# Substitutions at the interface between a minibinder and a MATH domain

The surface covered by the binder centres on an exposed strand of the target, with aromatic side chains along it and charged loops nearby. The target is a MATH domain-containing protein from Brassica oleracea var. oleracea, and the binder is a 92-residue miniprotein. Nothing here is measured experimentally: all structures and effects on binding are computed.

Target sequence: MEHTLSWVIDNFSEKNDEIRTANFSISGCEWCVCVHPKGASGSDHLCLYLQVVNPDSLSLGWKRRASYCFVLLNQSGKELFRSPEESRCTLFCSEILSWGYYKTLPLSKLQEKGFLKKNKLTIKIYIKVLEVVHQGKSTENEMLDYGGFQIPASQVS

Starting binder sequence: MRAAREFEDDELYFRVRDERKDRDLELVVDIKIPKRPSAKANEAAFRAVDIAERFVEENGIDPDVKLALRDRKTGERYLYDPRSGQAARLRR

The two are predicted to dock like this:
């Protein structure tokens, strides 16, 4: 089942620090969307990601495989950024709490007059949780699939 | 066997190494944070992705190669897919 959230950030040019949505629940897990409106230190792009919150409330060995798509829009509804078609579903687990994009929109474009219309940015995210592991364990010889990465379980902890 | 390149700014120092020896591809980004106290250590992944992308472009690395990044100062590890732009930070 696909879930859709829409988040409007008012007075966008005045946002300097990380901002987060309220928590929302999908498949027995709480999530939020986090944005760095001025990018990380030294970055020249807006950054955003989907994050599992309160992971200590989940059973040991929990996993969620999810597909997500971000769409950034100006106030007029013009699409400014969309997750690339090459994006894959990713694995969220106790070792990886967040997935997202470090580069979406250049900061120079976000500051151009008229780019955002009325200084507002709309962020939509489409989320589909494809696999749920409520409780599990890892072994030293097990290889983990992190969105196409093959990492030995013993190297993740 | 590795190629290495260093990047530096006011608060961060990065060293990118290609540690690929076979078909299990890994690009290691060593991140060294300058001596000044900073809450920005949690943001180092955003800078590391920038540097890794530049390294990929400058060295003609196939953009289908997925990258594992490591901050050698803190031990933090990151995953990055240059094709999709998706990235994650591995928990310590």
């Amino acid at each position: 089942m696909e879930h859709t959230l829409s988040w409007v950030i008012d007075n966008f040019s005045e946002k300097n620090d990380e901002i987060r949505t309220a928590n929302f629940s999908i498949s027995g897990c709480e999530w939020c969307v986090c944005v760095h409106p001025k990018g990380a230190s030294g970055s020249d792009h807006l950054c955003l990601y989907l994050q599992v919150v309160n992971p200590d409330s989940l059973s040991l060995g929990w996993k969620r495989r999810a597909s997500y798509c971000f769409v950034l829009l100006n106030q007029s509804g013009k699409e400014l950024f969309r997750s690339p078609e090459e994006s894959r579903c990713t694995l969220f687990c106790s070792e990886i709490l967040s997935w997202g994009y470090y580069k979406t929109l250049p900061l120079s474009k976000l500051q151009e007059k008229g780019f955002l219309k009325k200084n507002k940015l709309t962020i939509k995210i489409y989320i589909k949780v494809l696999e749920v592991v409520h409780q599990g364990k890892s072994t030293e010889n097990e290889m983990l699939d992190y969105g196409g990465f093959q990492i030995p379980a013993s190297q993740v902890s | 066997m590795r190629a290495a390149r260093e990047f530096e700014d006011d608060e961060l120092y990065f060293r990118v190494r290609d540690e690929r020896k076979d078909r299990d591809l890994e690009l290691v980004v060593d991140i060294k944070i300058p001596k000044r106290p900073s809450a920005k250590a949690n943001e180092a992944a955003f800078r590391a992705v920038d540097i890794a992308e530049r390294f990929v472009e400058e060295n003609g690395i196939d953009p289908d190669v997925k990258l594992a990044l490591r901050d050698r100062k803190t031990g933090e590890r990151y995953l990055y897919d240059p094709r999709s732009g998706q990235a994650a930070r591995l928990r310590r």

Each step makes substitutions in the best binder so far, the incumbent, and is judged against it.

## The pairing strand and its surroundings

The first step, Q86R, replaces a glutamine that hydrogen-bonds to target Tyr68 and lies against Ser87, Trp99 and Tyr101. In this mutant, predicted binding is diminished. No reliable pose emerges; arginine may be too long, or its charge too costly to bury among these aromatic rings.

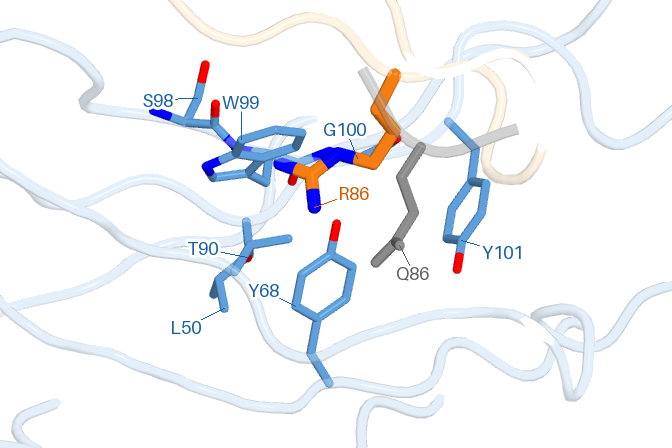
Q86R near target Tyr68, Trp99 and Tyr101, with the old side chain gray, the new one orange and target residues blue. Here and below, any dashes link polar atoms that lie close in one sampled model; the text follows the consensus of the predictions, so the two can differ.

L67S alters a strand leucine that only grazes target Phe149. As modeled, it appears to impair binding. The binder's placement becomes uncertain, perhaps because serine deprives its fold of hydrophobic support.

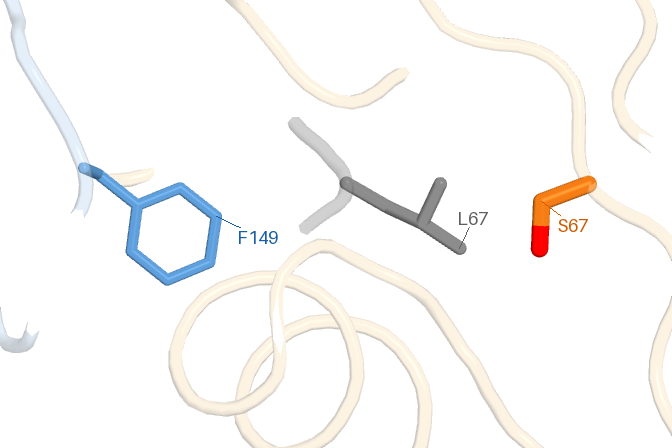
L67S beside target Phe149.

R77V+G85H+A88Y+R91N comes next. Binder Arg77 hydrogen-bonds to the target backbone at Gln155 and Val156, Gly85 skims target Gly100 to Tyr102, Ala88 rests on target Trp99, and Arg91 pairs its backbone with target Glu95. The computed call is a loss. Without a dependable pose, the cause cannot be assigned.

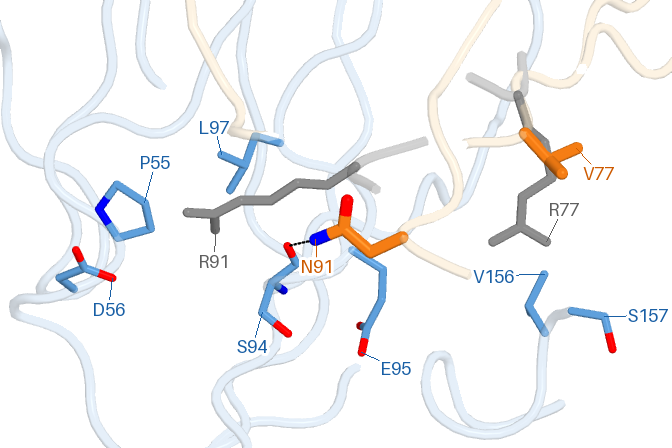
R91N and R77V with target Glu95, Leu97 and Val156.

S84L changes a loop serine lightly touching target Pro84, Glu86, Ser87 and Tyr101. In the model, it renders the binder less sticky toward the target. The complex is poorly defined, and leucine may be too bulky for this largely polar rim.

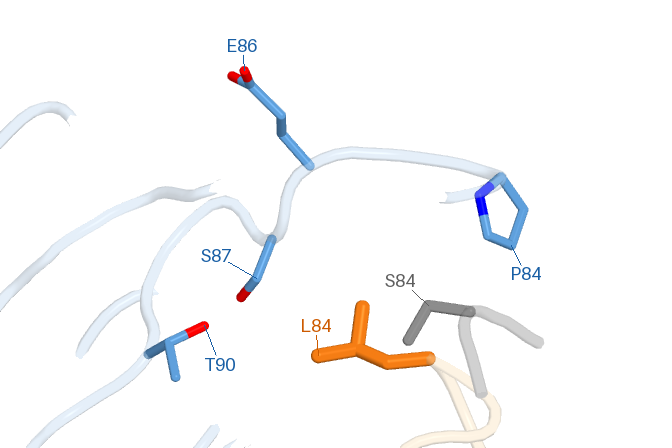
S84L near target Pro84, Glu86 and Ser87.

## The helix and the outer contacts

F46A shortens a helix residue that has no consistent target contact. Here the substitution greatly raises predicted binding, and the variant becomes the incumbent. Binder Ala46 now sits against target Tyr102, suggesting that the phenyl ring was keeping the helix from seating closely.

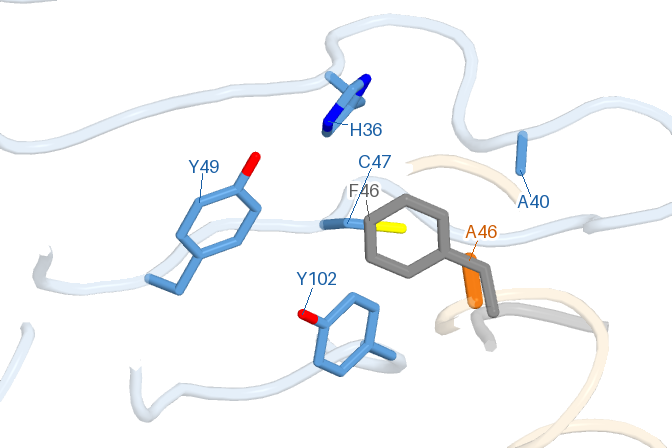
F46A with target His36, Ala40 and Tyr102.

V49L+K66S+S84P+L90F alters residues that touch, respectively, target Tyr102, Gly148 and Phe149, Glu86 and Ser87, and Ile96. Predicted binding worsens sharply. No convincing pose remains; larger hydrophobic groups could crowd the interface, or proline could distort the loop.

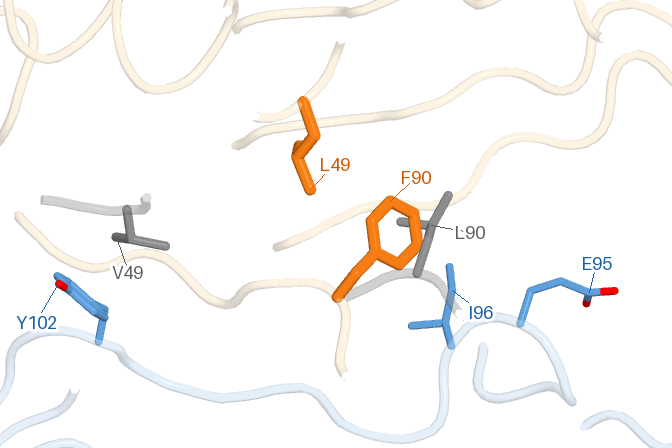
L90F and V49L with target Ile96 and Tyr102.

In K21H+E26Y+E43D+D81L, binder Lys21 starts without a stable partner, Glu26 hydrogen-bonds to the backbone of target Gln150, Glu43 touches target Ala40, and Asp81 grazes target Phe149. The mutant shows enhanced predicted binding, and all four substitutions are carried forward.

In a shifted pose, binder His21 meets target Ile96, Tyr26 brushes target Trp99, Asp43 adds a hydrogen bond to the backbone of target Ser41, and Leu81 lies against target Arg88 and Trp99. Binder Asp22 gains salt bridges to target Lys63 and Arg65, while Leu79 leaves target Tyr146 and Phe149. Leucine plausibly suits the tryptophan surface better than a carboxylate, but no substitution can be credited alone.

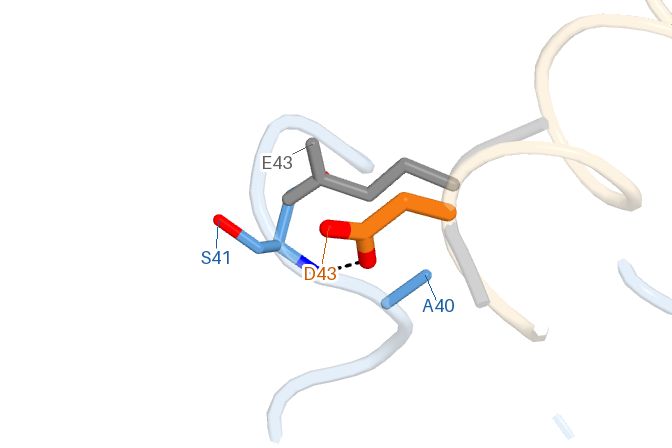
E43D beside target Ala40 and Ser41.

## The loop leading into the pairing strand

R17N+D22Q+S84T+A87L follows. Binder Arg17 has no regular contact, Asp22 bridges target Lys63 and Arg65, Ser84 touches target Ser87, and Ala87 pairs with the backbone of target Gly100. The modeled combination appears to impair binding. Binder Leu87 keeps the pairing, Thr84 adds target Pro84 and Glu86, and Asn17 skims target Gly147. However, the pose moves and neutral Gln22 forms neither salt bridge, a likely cost.

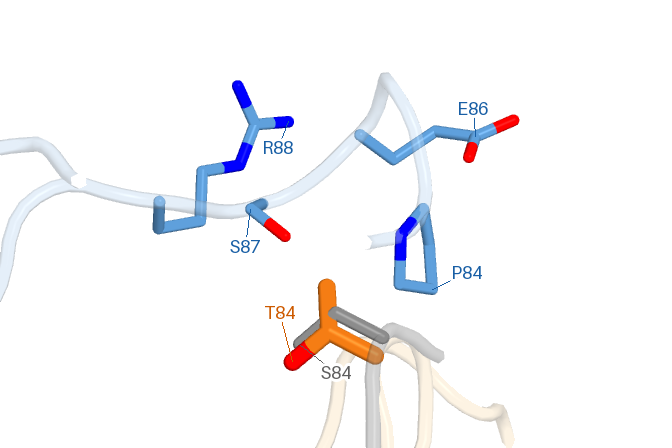
S84T with target Pro84, Glu86 and Ser87.

S84T alone adds a methyl group to the serine touching target Ser87. The predicted result is a loss. Binder Thr84 touches both target Glu86 and Ser87, so the contacts do not explain the decline; a branched residue may fit this loop poorly.

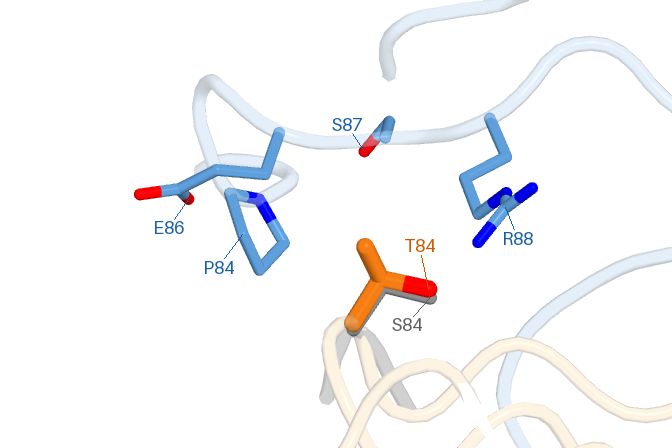
S84T near target Glu86, Ser87 and Arg88.

## The sheet facing the aromatic patch

A88K replaces the alanine resting on target Trp99. It renders the modeled binder far less sticky. No trustworthy pose results, and a long, charged chain probably cannot fit where a methyl group meets the indole ring.

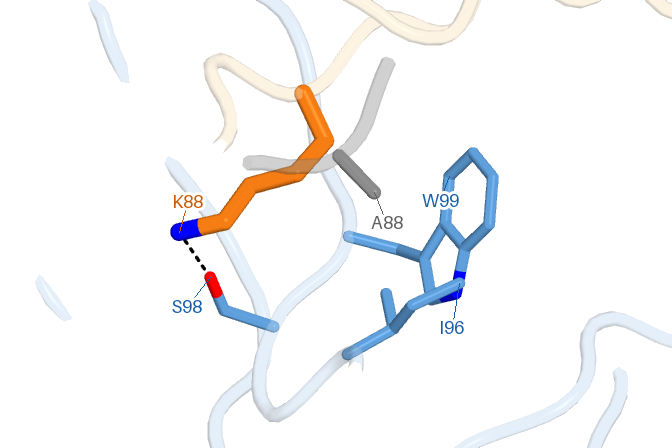
A88K with target Ile96, Ser98 and Trp99.

R17L+H21L+D43T+G85L changes the unengaged binder Arg17, His21 on target Ile96, Asp43 on target Ala40 and Ser41, and Gly85 near target Gly100 and Tyr101. Here the set lowers computed binding steeply. Docking is uncertain; possibly the glycine position leaves no room for leucine, though this is not tested separately.

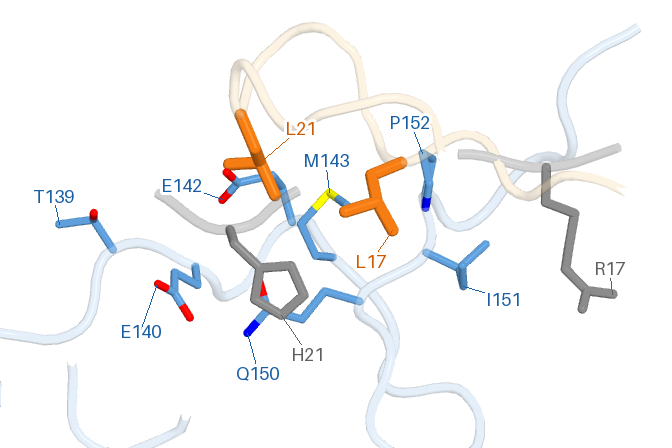
H21L and R17L with target Met143, Gln150 and Ile151.

L69R places a charge at a strand position in marginal contact with target Phe149. Binding is predicted to worsen greatly. Binder Arg69 finds no lasting partner, and as the pose shifts, Asn42 loses target His36 and Asp43 loses target Ala40. The leucine may therefore help to position the helix indirectly.

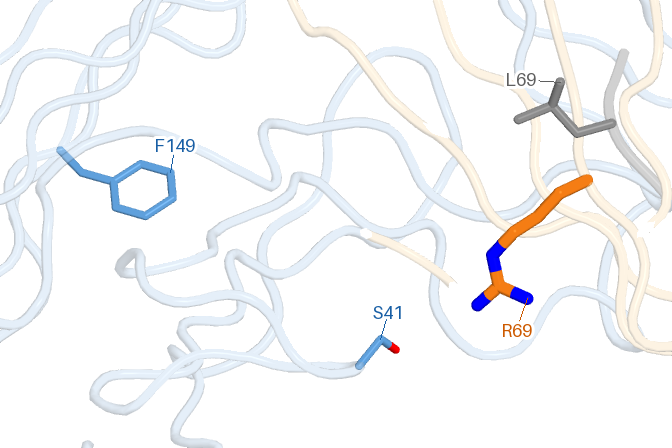
L69R with target Ser41 and Phe149.

D43E+L69M+L79I+A88D alters binder Asp43 on target Ala40 and Ser41, Leu69 near target Phe149, Leu79 on target Ile96 and Trp99, and Ala88 on that same tryptophan. The mutant's predicted binding is much diminished, with no settled pose. A charge at binder position 88 is a plausible cause, given A88K, but the other substitutions may contribute.

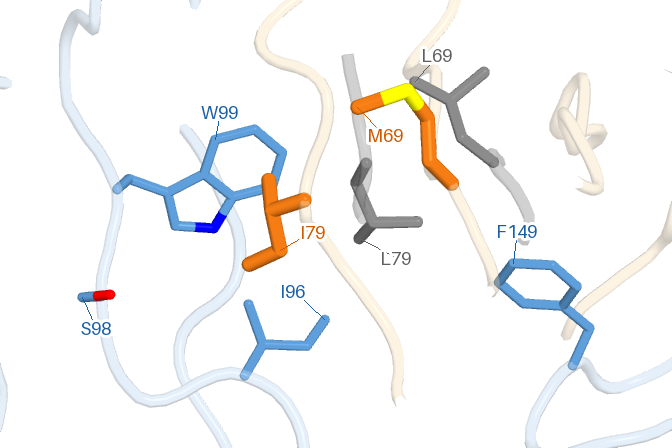
L79I and L69M with target Ile96, Trp99 and Phe149.

## The charged margins and the strand between them

In R17V+Y26F+A45W+R70V, binder Arg17 lacks a steady partner, Tyr26 brushes target Trp99, Ala45 touches target Tyr102, and Arg70 lies on target Phe149. The set appears to impair modeled binding. Binder Trp45 and Val70 keep those partners, and Val17 and Phe26 reach target Tyr146. The shifted pose, however, separates binder His21, Asp22 and Asp24 from target Ile96, Lys63 and Arg65, respectively, which may outweigh the new packing.

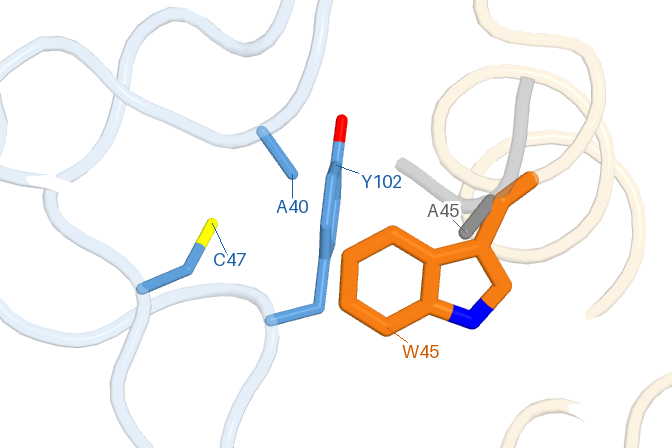
A45W with target Ala40, Cys47 and Tyr102.

R17Q+S38E+E53D+A88S changes the same free arginine, binder Ser38 near target Ser41, Glu53 bridging target Lys103, and Ala88 on target Trp99. The computed call is essentially no change, so the incumbent stays. Binder Asp53 keeps the bridge, Glu38 has no stable contact, and Gln17 meets target Tyr146 and Gly147. The small Ser88 retains target Trp99 and hydrogen-bonds to the backbone of target Ser98. Such gains may offset the salt bridges that binder Asp22 loses as the pose moves.

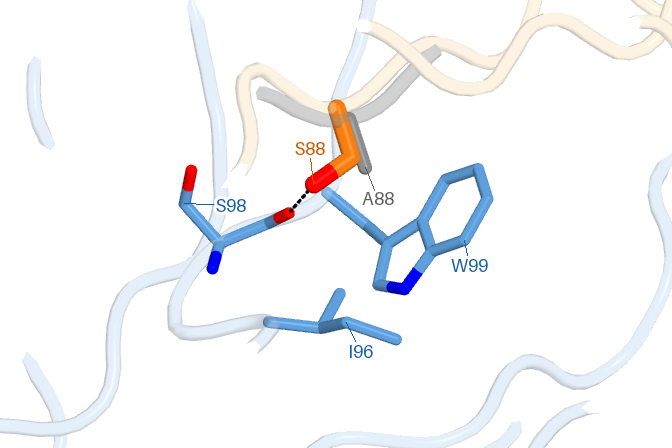
A88S with target Ser98 and Trp99.

R20G+L81M+R83Y+R91I involves the unengaged binder Arg20, Leu81 on target Arg88 and Trp99, Arg83 on target Glu86, and Arg91 on target Glu95 and Leu97. The binder is predicted to become far less sticky. Its Tyr83 and Ile91 preserve the old contacts, but Met81 loses target Arg88, and a shift breaks the salt bridges of binder Asp22. Since those also break in the preceding step, another cause seems likely, perhaps glycine loosening its strand.

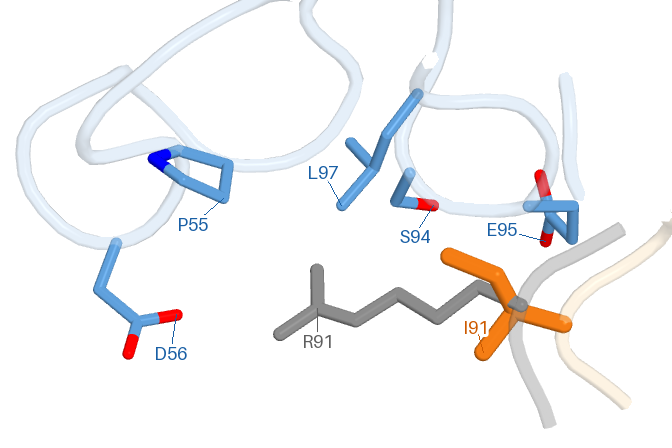
R91I with target Glu95 and Leu97.

D50S+S84F+A87K+R91K replaces binder Asp50, which bridges target Lys103, Ser84 on target Ser87, and the residues pairing with target Gly100 and Glu95. Here expected binding falls sharply. No pose is credible; loss of the acid and added bulk around the pairing strand are both possible reasons.

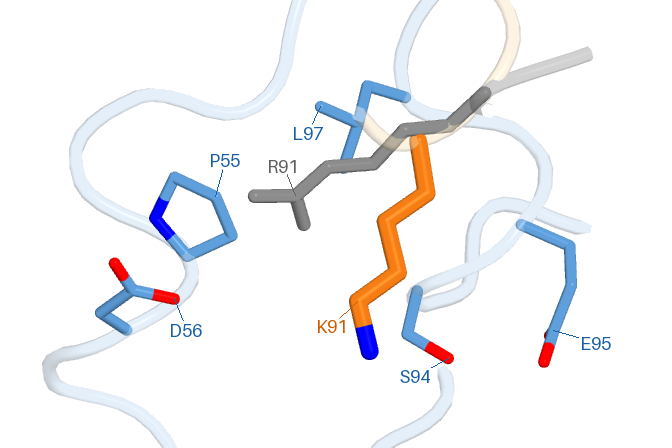
R91K with target Ser94, Glu95 and Leu97.

D24Q+D50N+K66R+G85I changes the acids bridging target Arg65 and Lys103, a lysine near the like-charged target Arg88, and the glycine skimming target Gly100 and Tyr101. Modeled binding worsens greatly. The binder cannot be placed reliably. Amides cannot form salt bridges, and isoleucine may crowd the strand, but these effects are not separated.

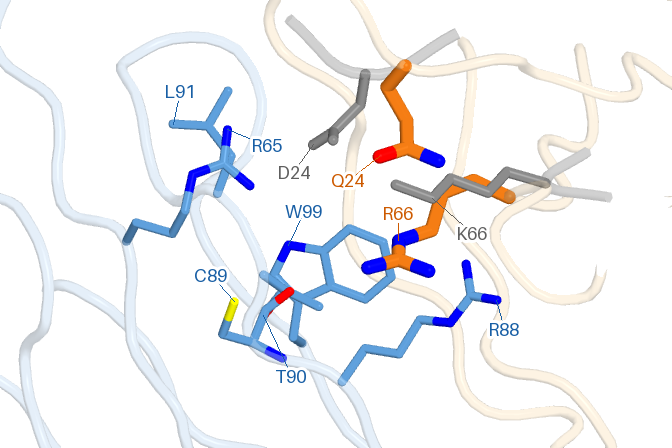
K66R and D24Q with target Arg65 and Arg88.

## The interface as a whole

The best design is F46A+K21H+E26Y+E43D+D81L, predicted to bind far better than the starting binder.

Final binder sequence: MRAAREFEDDELYFRVRDERHDRDLYLVVDIKIPKRPSAKANDAAARAVDIAERFVEENGIDPDVKLALRDRKTGERYLYLPRSGQAARLRR

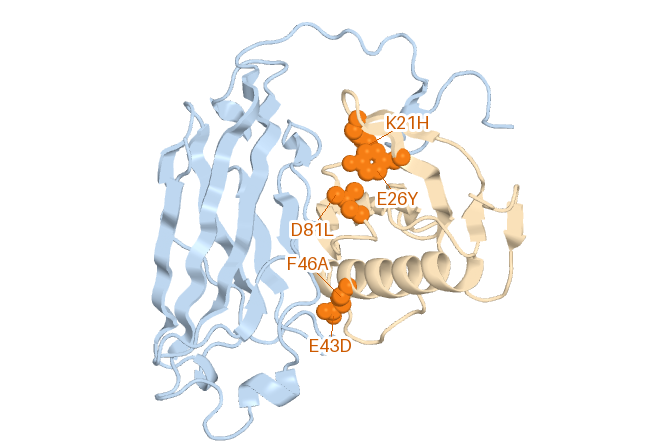
The final complex, with the target pale blue, the binder pale orange and side chains that differ from the start as orange spheres.

The predictions favor a binder whose positions 87 and 91 pair through the backbone with target Gly100 and Glu95. Around target Trp99 and Ile96, they favor glutamine at binder position 86, a small uncharged residue at 88, and leucines at 79, 81 and 90, although those leucines are varied only in combinations. The clearest predicted gain comes from alanine at helix position 46, against target Tyr102.

At the margins, the favored design sets acids against target bases: binder Asp22 and Asp24 face the target's Lys63 and Arg65 patch, and binder Asp50 and Glu53 face target Lys103. Single substitutions in the binder argue against arginine at 86, lysine at 88, leucine or threonine at 84, and polar replacements for Leu67 and Leu69, even though these two leucines scarcely reach the target.